Biochemist: A phenylalanine sits among lysines and arginines on one strand of our target, a PemK/MazF family toxin from a type II toxin-antitoxin system of Bacilli. The binder is a 71-residue miniprotein.

Target: MSSNSQFIGELRTSRFKYFDVKTNKLAFKSRPVLIVGCEKEVGPCDFTVLPVSTISNPANIIPDFDIFISMQEFPTLNLSRDSYCRTSKVSTVHSKDVGTKKIATLKDIYPELYHEIQTKFNLFSNSLF

Starting binder: DLRREYRELLPYYTELYRRLVAAAASGSASALAAFASSSSSNNDDDDDIDVLVYYFEDALDQLEEVAEKMQ

Backbone model:
């Protein structure tokens, strides 16, 4: 039985709900997240995650908190395209919605990027309240 | 060239679809059992359905974006 803290620092897929206007129904997309925390050490739990996604409209980029991840600079992250780690869009996901295979162990293969992400998230969290 | 970009994306999308169908047909019961035990597998030699779905959906998004630009 593996510990949930082993997921911390991994990129994995997670399912996110959205309303599909074309079909007028709720649907799901599967998108990468960086797992940064877990609710408990053993068993199904909530993870705290940061989304790693493309940003199609440049006006939506938040320069203080969005970290650009170039596939040219970070090729072993196995992302499909250049993406942003959106440190201000923190959320929780249930472990049942997280993919069973990691995309990459970002914390281990790019520790400076991981540290930059942590720093930006800490700046964001300090701006709340 | 948008037409070249579309022609290059289409085989990539088609191959991802083929791999996804093959992965779903060959072993979903074993993967479901491992998932139900909350143990995750980091077997780098096998395709993972969840990761393939991510790549497949993103390839479809890329095709849609190119098609919109071509209009």
């Amino acid at each position: 039985m593996s510990s949930n803290s082993q997921f911390i620092g991994e990129l994995r897929t997670s399912r996110f709900k959205y309303f599909d206007v074309k079909t007028n129904k709720l649907a799901f997309k599967s998108r990468p997240v960086l797992i940064v925390g877990c609710e408990k050490e053993v068993g199904p739990c909530d993870f705290t995650v940061l989304p790693v996604s493309t940003i199609s409209n440049p006006a939506n980029i938040i320069p203080d908190f969005d970290i650009f991840i170039s596939m040219q600079e970070f090729p072993t992250l196995n992302l499909s395209r250049d993406s942003y780690c959106r440190t201000s869009k923190v959320s929780t996901v249930h472990s049942k919605d997280v993919g069973t295979k990691k995309i990459a162990t970002l914390k281990d293969i790019y520790p400076e990027l991981y540290h930059e992400i942590q720093t930006k998230f800490n700046l964001f969290s300090n701006s709340l309240f | 060239d948008l037409r070249r970009e579309y022609r290059e994306l289409l085989p990539y999308y088609t191959e991802l679809y083929r791999r996804l169908v093959a992965a779903a047909a060959s072993g979903s019961a074993s993967a479901l059992a491992a998932f139900a035990s909350s143990s995750s597998s980091n077997n780098d030699d096998d395709d993972d359905i969840d990761v393939l779905v991510y790549y497949f959906e993103d390839a479809l998004d890329q095709l849609e974006e190119v098609a919109e630009k071509m209009q």

Structural biologist: Every structure and binding effect here is computed, not measured. Each trial alters the current lead, and only improvements carry forward.

Biochemist: The start has no reliable pose, so no contacts to assign. Is it predicted to bind worse with Phe35Leu in helix 2, Ser38Thr in the loop, and Tyr55Lys and Glu57Gln in helix 3?

Structural biologist: No, better, and this becomes the current lead. Lys55 hydrogen-bonds to the target's Asn78, and Gln57 to the backbone of its Phe28 and Ser30. Thr38 only grazes the target and Leu35 finds no lasting partner, so the new hydrogen bonds probably matter most.

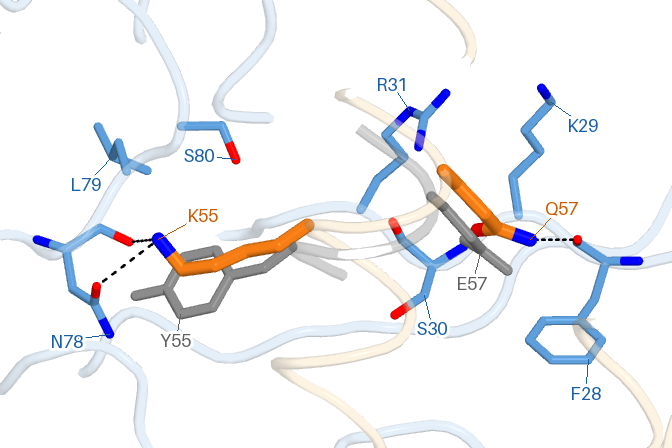
Glu57Gln and Tyr55Lys near the target's Phe28, Ser30 and Asn78, with old side chains gray, new ones orange and target residues blue. In every panel, a dashed line is a polar contact in that particular model; some don't hold up in repeat predictions, and the text doesn't count them.

Biochemist: In helix 3, Asp47 and Asp50 hydrogen-bond to the target's Thr100, while Asp48 and Asp50 form salt bridges with its Lys101 and Arg15, respectively. Are Asp47Gly, Asp48Glu and Asp50Gln harmful or helpful?

Structural biologist: Very helpful, by prediction, and they stay. Gly47 bonds to Thr100 through its backbone, Glu48 adds packing to the Lys101 bridge, and Gln50 rests on the target's Gly99 without the Arg15 bridge. Glutamate's reach or less crowded negative charge may explain it.

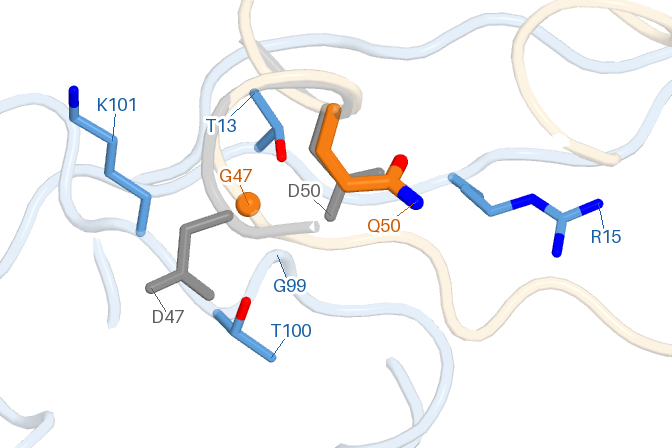
Asp50Gln and Asp47Gly near the target's Arg15, Gly99 and Thr100.

Biochemist: Ala33 in helix 2, Gln50 and Gln62 in helix 3 lie against the target's Phe28, Gly99 and Arg81, respectively. Which way do Ala33Phe, Gln50Ser and Gln62Trp shift predicted affinity?

Structural biologist: Sharply downward. Ser50 gains hydrogen bonds and Trp62 still meets Arg81, but Phe33 loses contact and the binder's Ser39 leaves the target's Leu26 and Ala27. Added bulk may unseat the loop.

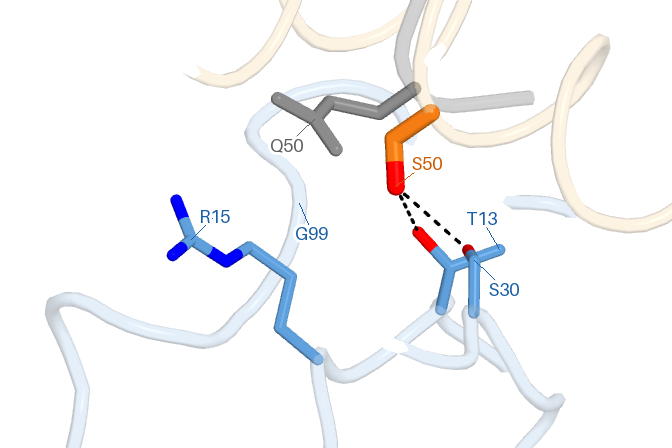
Gln50Ser near the target's Thr13, Ser30 and Gly99.

Biochemist: The binder's Ser30, in helix 2, brushes the target's Phe28. Tyr54, in helix 3, nestles against the target's Thr13, Ser30, Pro32 and Ile103 and hydrogen-bonds to its Ser80. Do Ser30Ala and Tyr54Gly tighten the hold?

Structural biologist: Seemingly not; the modelled grip loosens greatly, leaving no reliable pose. Glycine is the likelier cause, since it removes a well-seated ring and favors helices poorly.

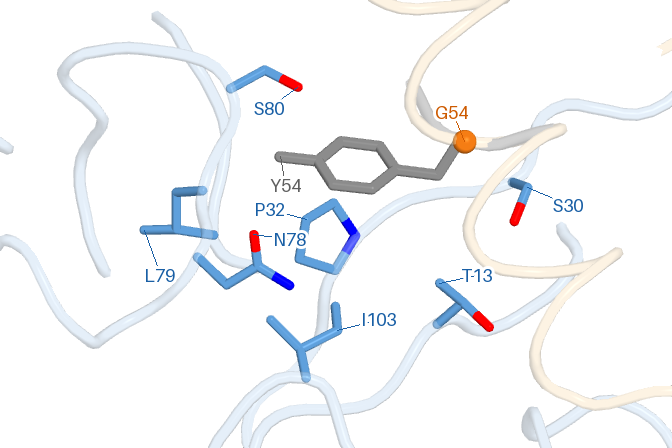
Tyr54Gly, laid onto the earlier pose, near the target's Thr13, Pro32 and Ile103.

Biochemist: In the loop, Ser39 pairs backbones with the target's Leu26, and Asp45 skims its Thr100. Would Ser39Gln and Asp45Glu be an upgrade, alongside Glu48Asp and Tyr54Phe at the contacts just described?

Structural biologist: No, a large predicted downgrade, with no dependable pose. Phenylalanine lacks tyrosine's hydrogen-bonding hydroxyl, but any of these substitutions could contribute.

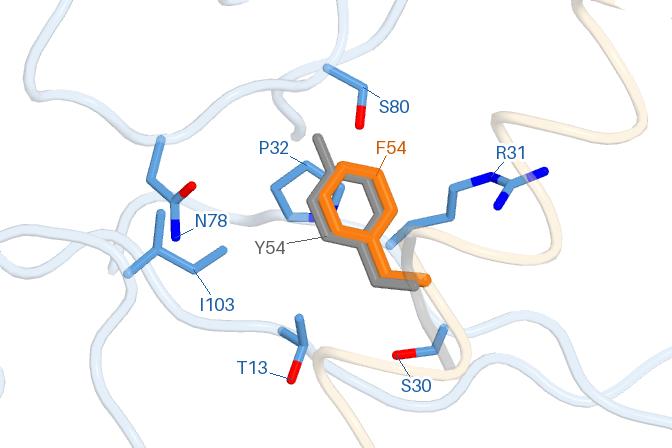
Tyr54Phe near the target's Ser30, Pro32 and Ser80.

Biochemist: The binder's Ser30 still only brushes the target's Phe28, and Val51 in helix 3 leans on its Lys101. Are Ser30Leu and Val51Ile worse for binding?

Structural biologist: No, the prediction improves, and both stay. Leu30 packs against Phe28, although the binder's Ala33 lets go of it, and Ile51 also reaches the target's Ile103. Both plausibly bury more nonpolar surface.

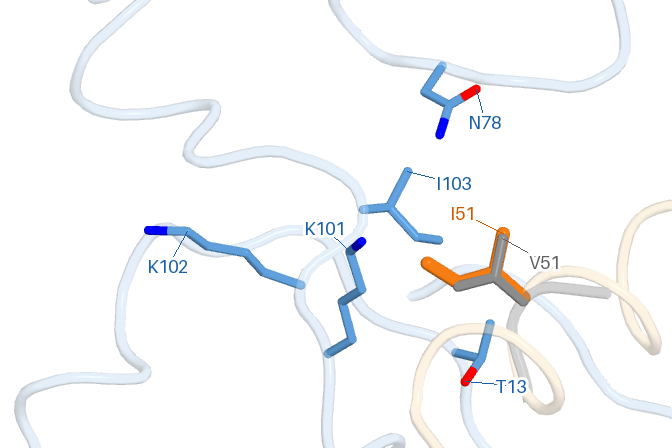
Val51Ile near the target's Lys101 and Ile103.

Biochemist: In helix 3, Val53 touches the target's Phe28, and Lys55 bonds to its Asn78. Do Val53Ile and Lys55Arg hurt or help?

Structural biologist: They are predicted to help, and join the current lead. Ile53 covers the target's Ser30 as well as Phe28, while Arg55 links Asn78's backbone and the target's Ser80. Each longer side chain apparently reaches another partner.

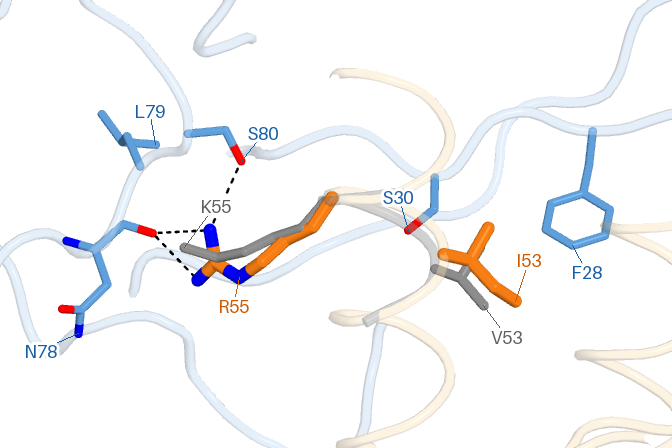
Lys55Arg and Val53Ile near the target's Phe28, Ser30, Asn78 and Ser80.

Biochemist: Glu48 holds the target's Lys101, and Arg55 its Asn78 and Ser80. Where do Glu48Asp and Arg55Asn send affinity?

Structural biologist: Downward, in the model. Asp48 keeps the salt bridge without the packing, and Asn55 hardly reaches Ser80. Both seem too short, despite new hydrogen bonds elsewhere.

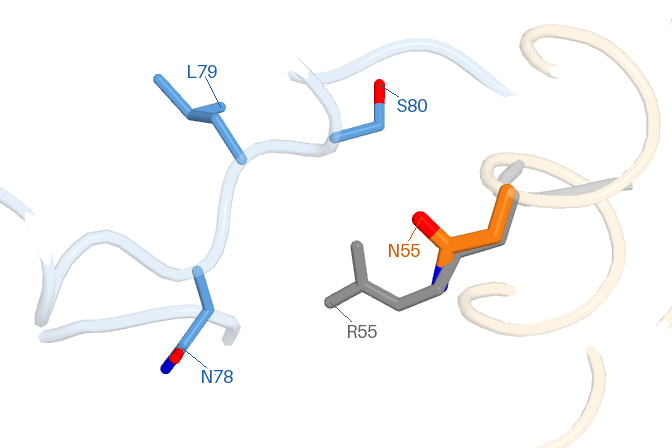
Arg55Asn near the target's Asn78 and Ser80.

Biochemist: Asp46 in the loop grazes the target's Thr100, and Asp58 in helix 3 forms a salt bridge with its Arg81. Do Asp46Glu and Asp58Ser hold on more tightly?

Structural biologist: The predicted hold is much looser. Glu46 still only grazes, Ser58 cannot form the bridge, and the pose shifts, taking helix 2 off the target's Phe28. The lost charge pair is the likelier cause.

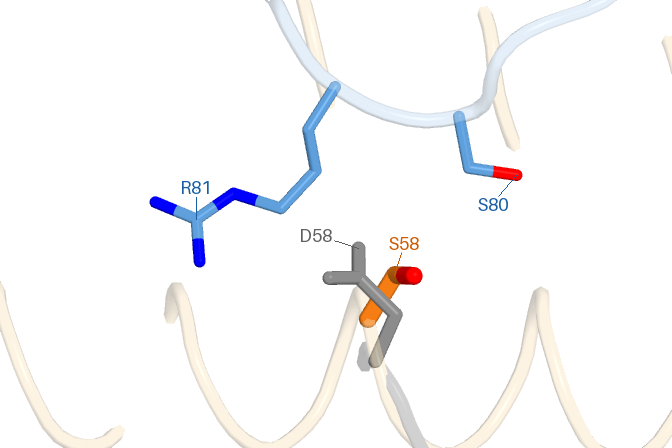
Asp58Ser near the target's Ser80 and Arg81.

Biochemist: Ser40 in the loop just meets the target's Arg15, and Ile53 covers its Phe28 and Ser30. Would Ser40Tyr with Ile53Thr be an upgrade?

Structural biologist: No, a predicted downgrade. Tyr40 gains packing against Arg15 and Phe28, but Thr53 keeps only Phe28. A smaller, more polar residue probably suits that spot less well.

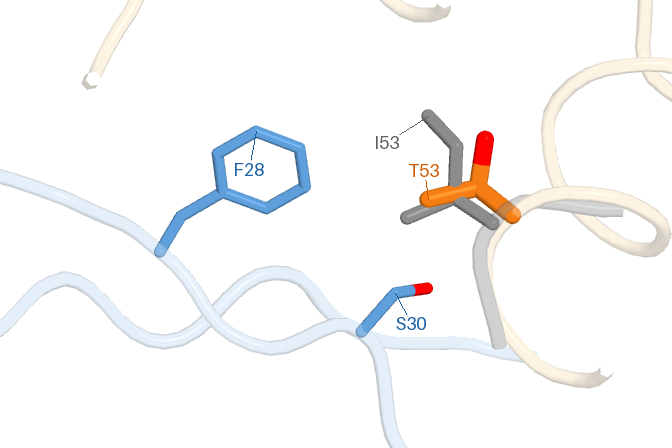
Ile53Thr near the target's Phe28 and Ser30.

Biochemist: In the loop, Thr38 skims the target's Lys25 through Phe28, Asp45's backbone bonds to its Thr100, and Asp46 grazes it. Are Thr38Val, Asp45Phe and Asp46Glu worse, together with Arg55Gln at the Asn78 contact?

Structural biologist: Yes, far worse by prediction, with no trustworthy pose. A greasier loop and a shorter residue 55 are both suspects.

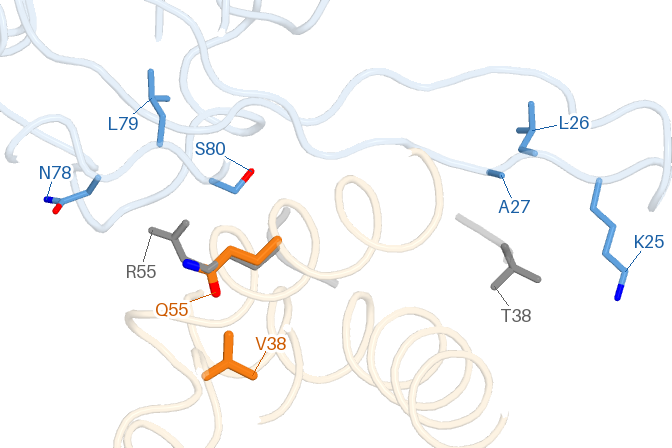
Arg55Gln and Thr38Val near the target's Leu26, Asn78 and Ser80.

Biochemist: Leu30 lies on the target's Arg15 and Phe28, and Glu48 pairs with its Lys101. Are Leu30Ile and Glu48Gln harmful or helpful?

Structural biologist: Harmful, the model says. Ile30 scarcely reaches either partner, and Gln48 packs without a salt bridge. Leucine's shape and glutamate's charge may both count.

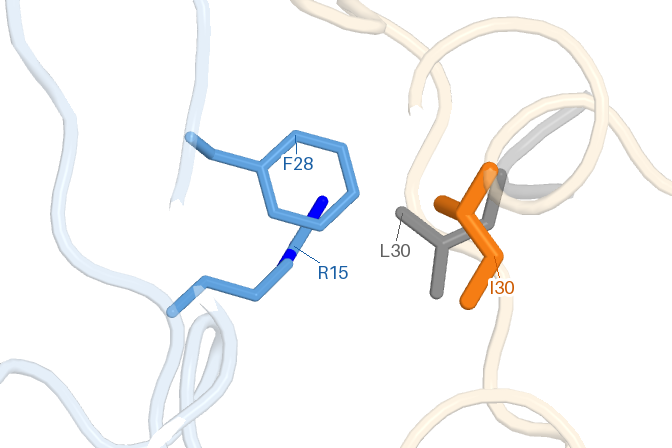
Leu30Ile near the target's Arg15 and Phe28.

Biochemist: Ser37 in the loop hydrogen-bonds to the target's Asp20, and Glu48 still holds its Lys101. Which way does affinity move with Ser37Asn and Glu48Leu?

Structural biologist: It likely drops steeply. Asn37 has no stable partner, Leu48 hardly meets Lys101, and helix 2 leaves the target's Phe28 as the pose shifts. Again, residue 48 seems to need its charge.

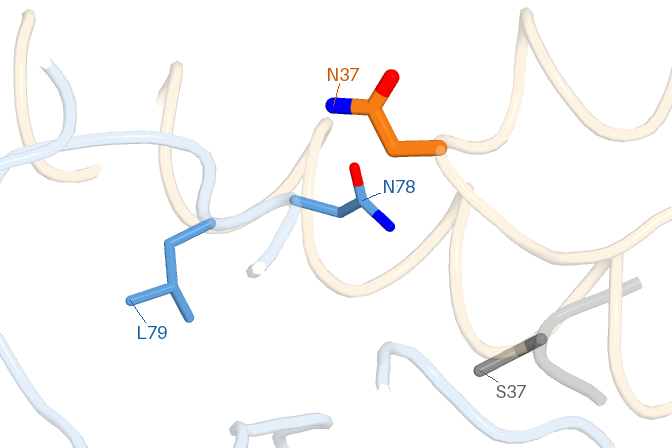
Ser37Asn, with the old binder laid onto the new pose, and the target's Asn78 and Leu79.

Biochemist: Ala33 grazes the target's Phe28, Ser39 pairs with its Leu26, Gln57 bonds to its backbone, and Glu65 in helix 3 bridges to its Arg81. Do Ala33Arg, Ser39Asp, Gln57Met and Glu65Asp grip harder?

Structural biologist: Seemingly not; predicted binding falls greatly, and no pose is reliable. Methionine cannot supply glutamine's hydrogen bonds, though the blame may be shared.

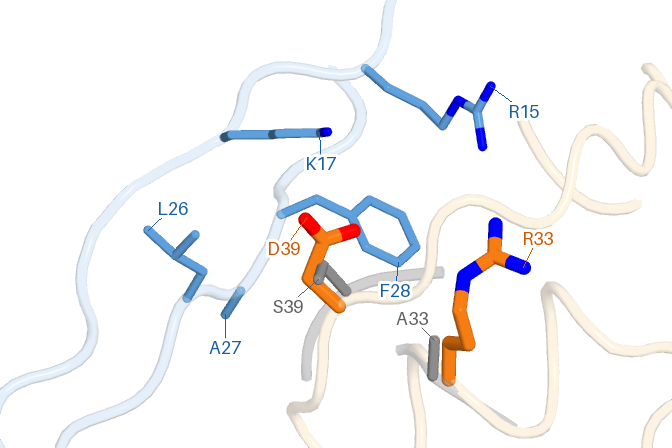
Ser39Asp and Ala33Arg near the target's Leu26, Ala27 and Phe28.

Biochemist: In helix 2, Leu30 covers the target's Arg15 and Phe28, while Ala36 has no regular partner. Would Leu30Arg and Ala36Ser be an upgrade?

Structural biologist: No, a large predicted downgrade. Ser36 stays unengaged, while Arg30 abandons Phe28 and puts positive charge beside Arg15, which probably repels it.

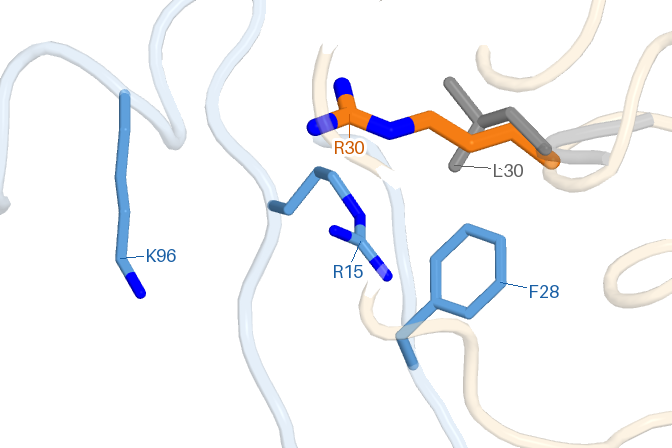
Leu30Arg near the target's Arg15 and Phe28.

Biochemist: Asn42 in the loop brushes the target's Arg15, Ile51 sits on its Lys101 and Ile103, and Glu65 pairs with its Arg81. Are Asn42Glu, Ile51Glu and Glu65Tyr worse?

Structural biologist: Yes, far worse in the model, which finds no convincing pose. Placing charge against Ile103 and removing a salt bridge could both be costly.

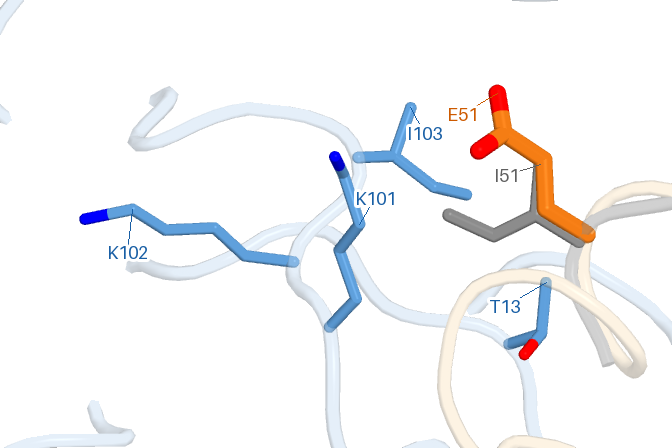
Ile51Glu, laid onto the earlier pose, near the target's Lys101 and Ile103.

Biochemist: Ser37 bonds to the target's Asp20, and Asp45's backbone to its Thr100. Do Ser37Gly and Asp45Asn harm or help?

Structural biologist: They are predicted to help, and both stay. Gly37 gives up Asp20, but Asn45 rests on the target's Lys96 and hydrogen-bonds to the backbone of its Val98 and Thr100. Asparagine's amide can donate a hydrogen bond where aspartate's carboxylate cannot, and glycine may let the loop settle.

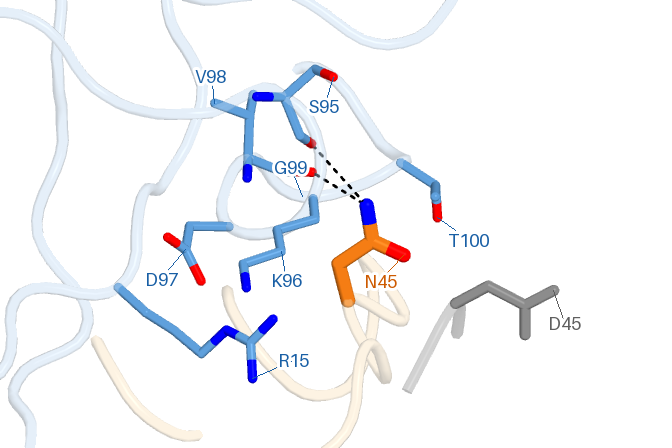
Asp45Asn near the target's Lys96, Val98 and Thr100.

Biochemist: Ala34 in helix 2 touches the target's Phe28, and Asp46 grazes its Thr100. Which direction does affinity take with Ala34Leu and Asp46Glu?

Structural biologist: Likely downward. Both keep their contacts, but the binder's Asn45 loses the target's Lys96 and its backbone pairing with Thr100. The loop seems disturbed, though the contacts don't show by which substitution.

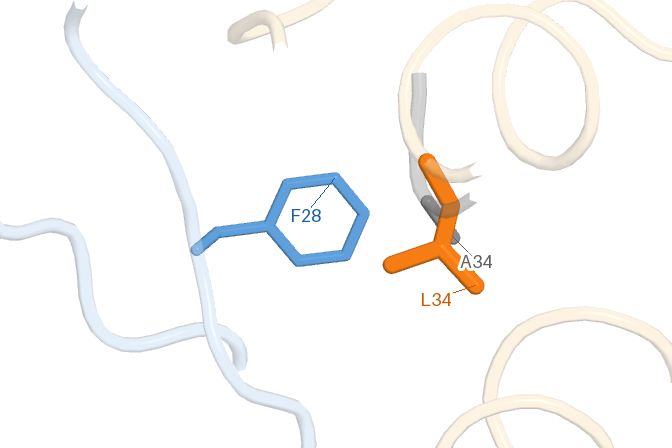
Ala34Leu beside the target's Phe28.

Biochemist: In helix 3, Gln62 rests on the target's Arg81, and Val66 has no lasting contact. Do Gln62Glu and Val66Leu tighten the hold?

Structural biologist: Seemingly not; the predicted grip stays similar, so neither is kept. Leu66 remains unengaged, and Glu62 adds a salt bridge to Arg81, perhaps redundant beside those from the binder's Asp58 and Glu65.

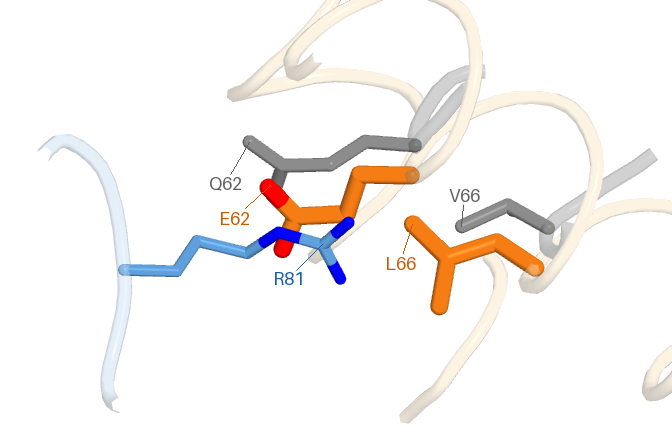
Gln62Glu and Val66Leu, with the target's Arg81.

Biochemist: Which design comes out best overall?

Structural biologist: The lead that gained Ser37Gly and Asp45Asn, which has a confidently modelled interface and is predicted to bind far better than the start.

Final binder: DLRREYRELLPYYTELYRRLVAAAASGSALALAALAGTSSSNNDNDGEIQILIYRFQDALDQLEEVAEKMQ

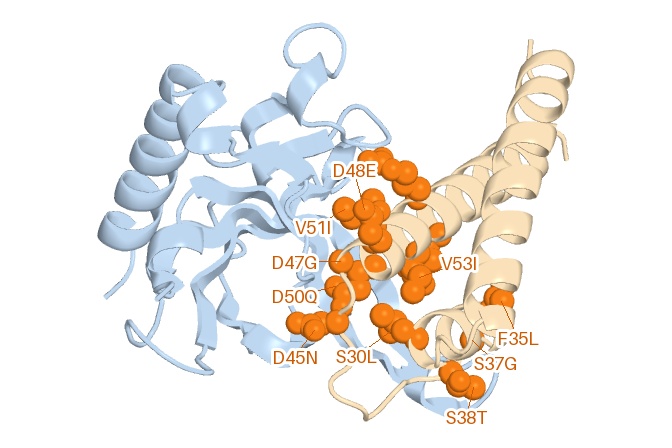
The final complex, with the target pale blue, the binder pale orange and side chains that differ from the start as orange spheres.

Biochemist: So what does this target want?

Structural biologist: Substitutions came in groups, so individual roles are inferred. The predictions favor nonpolar packing: the binder's Leu30, Ala34 and Ile53 around the target's Phe28, Ile51 against its Ile103, and Tyr54 by its Pro32. They favor acids at binder positions 48, 58 and 65, facing the target's Lys101 and Arg81, with glutamate's length at 48. Hydrogen bonds come from the binder's Asn45, Gln50, Arg55 and Gln57, and from the backbones of its Ser39 and Gly47.

They disfavor positive charge beside the target's Arg15, polar replacements at binder positions 51 and 53, added bulk at 33 and 34, shortening Arg55, and replacing Tyr54. Another acid at Arg81 brings no evident gain.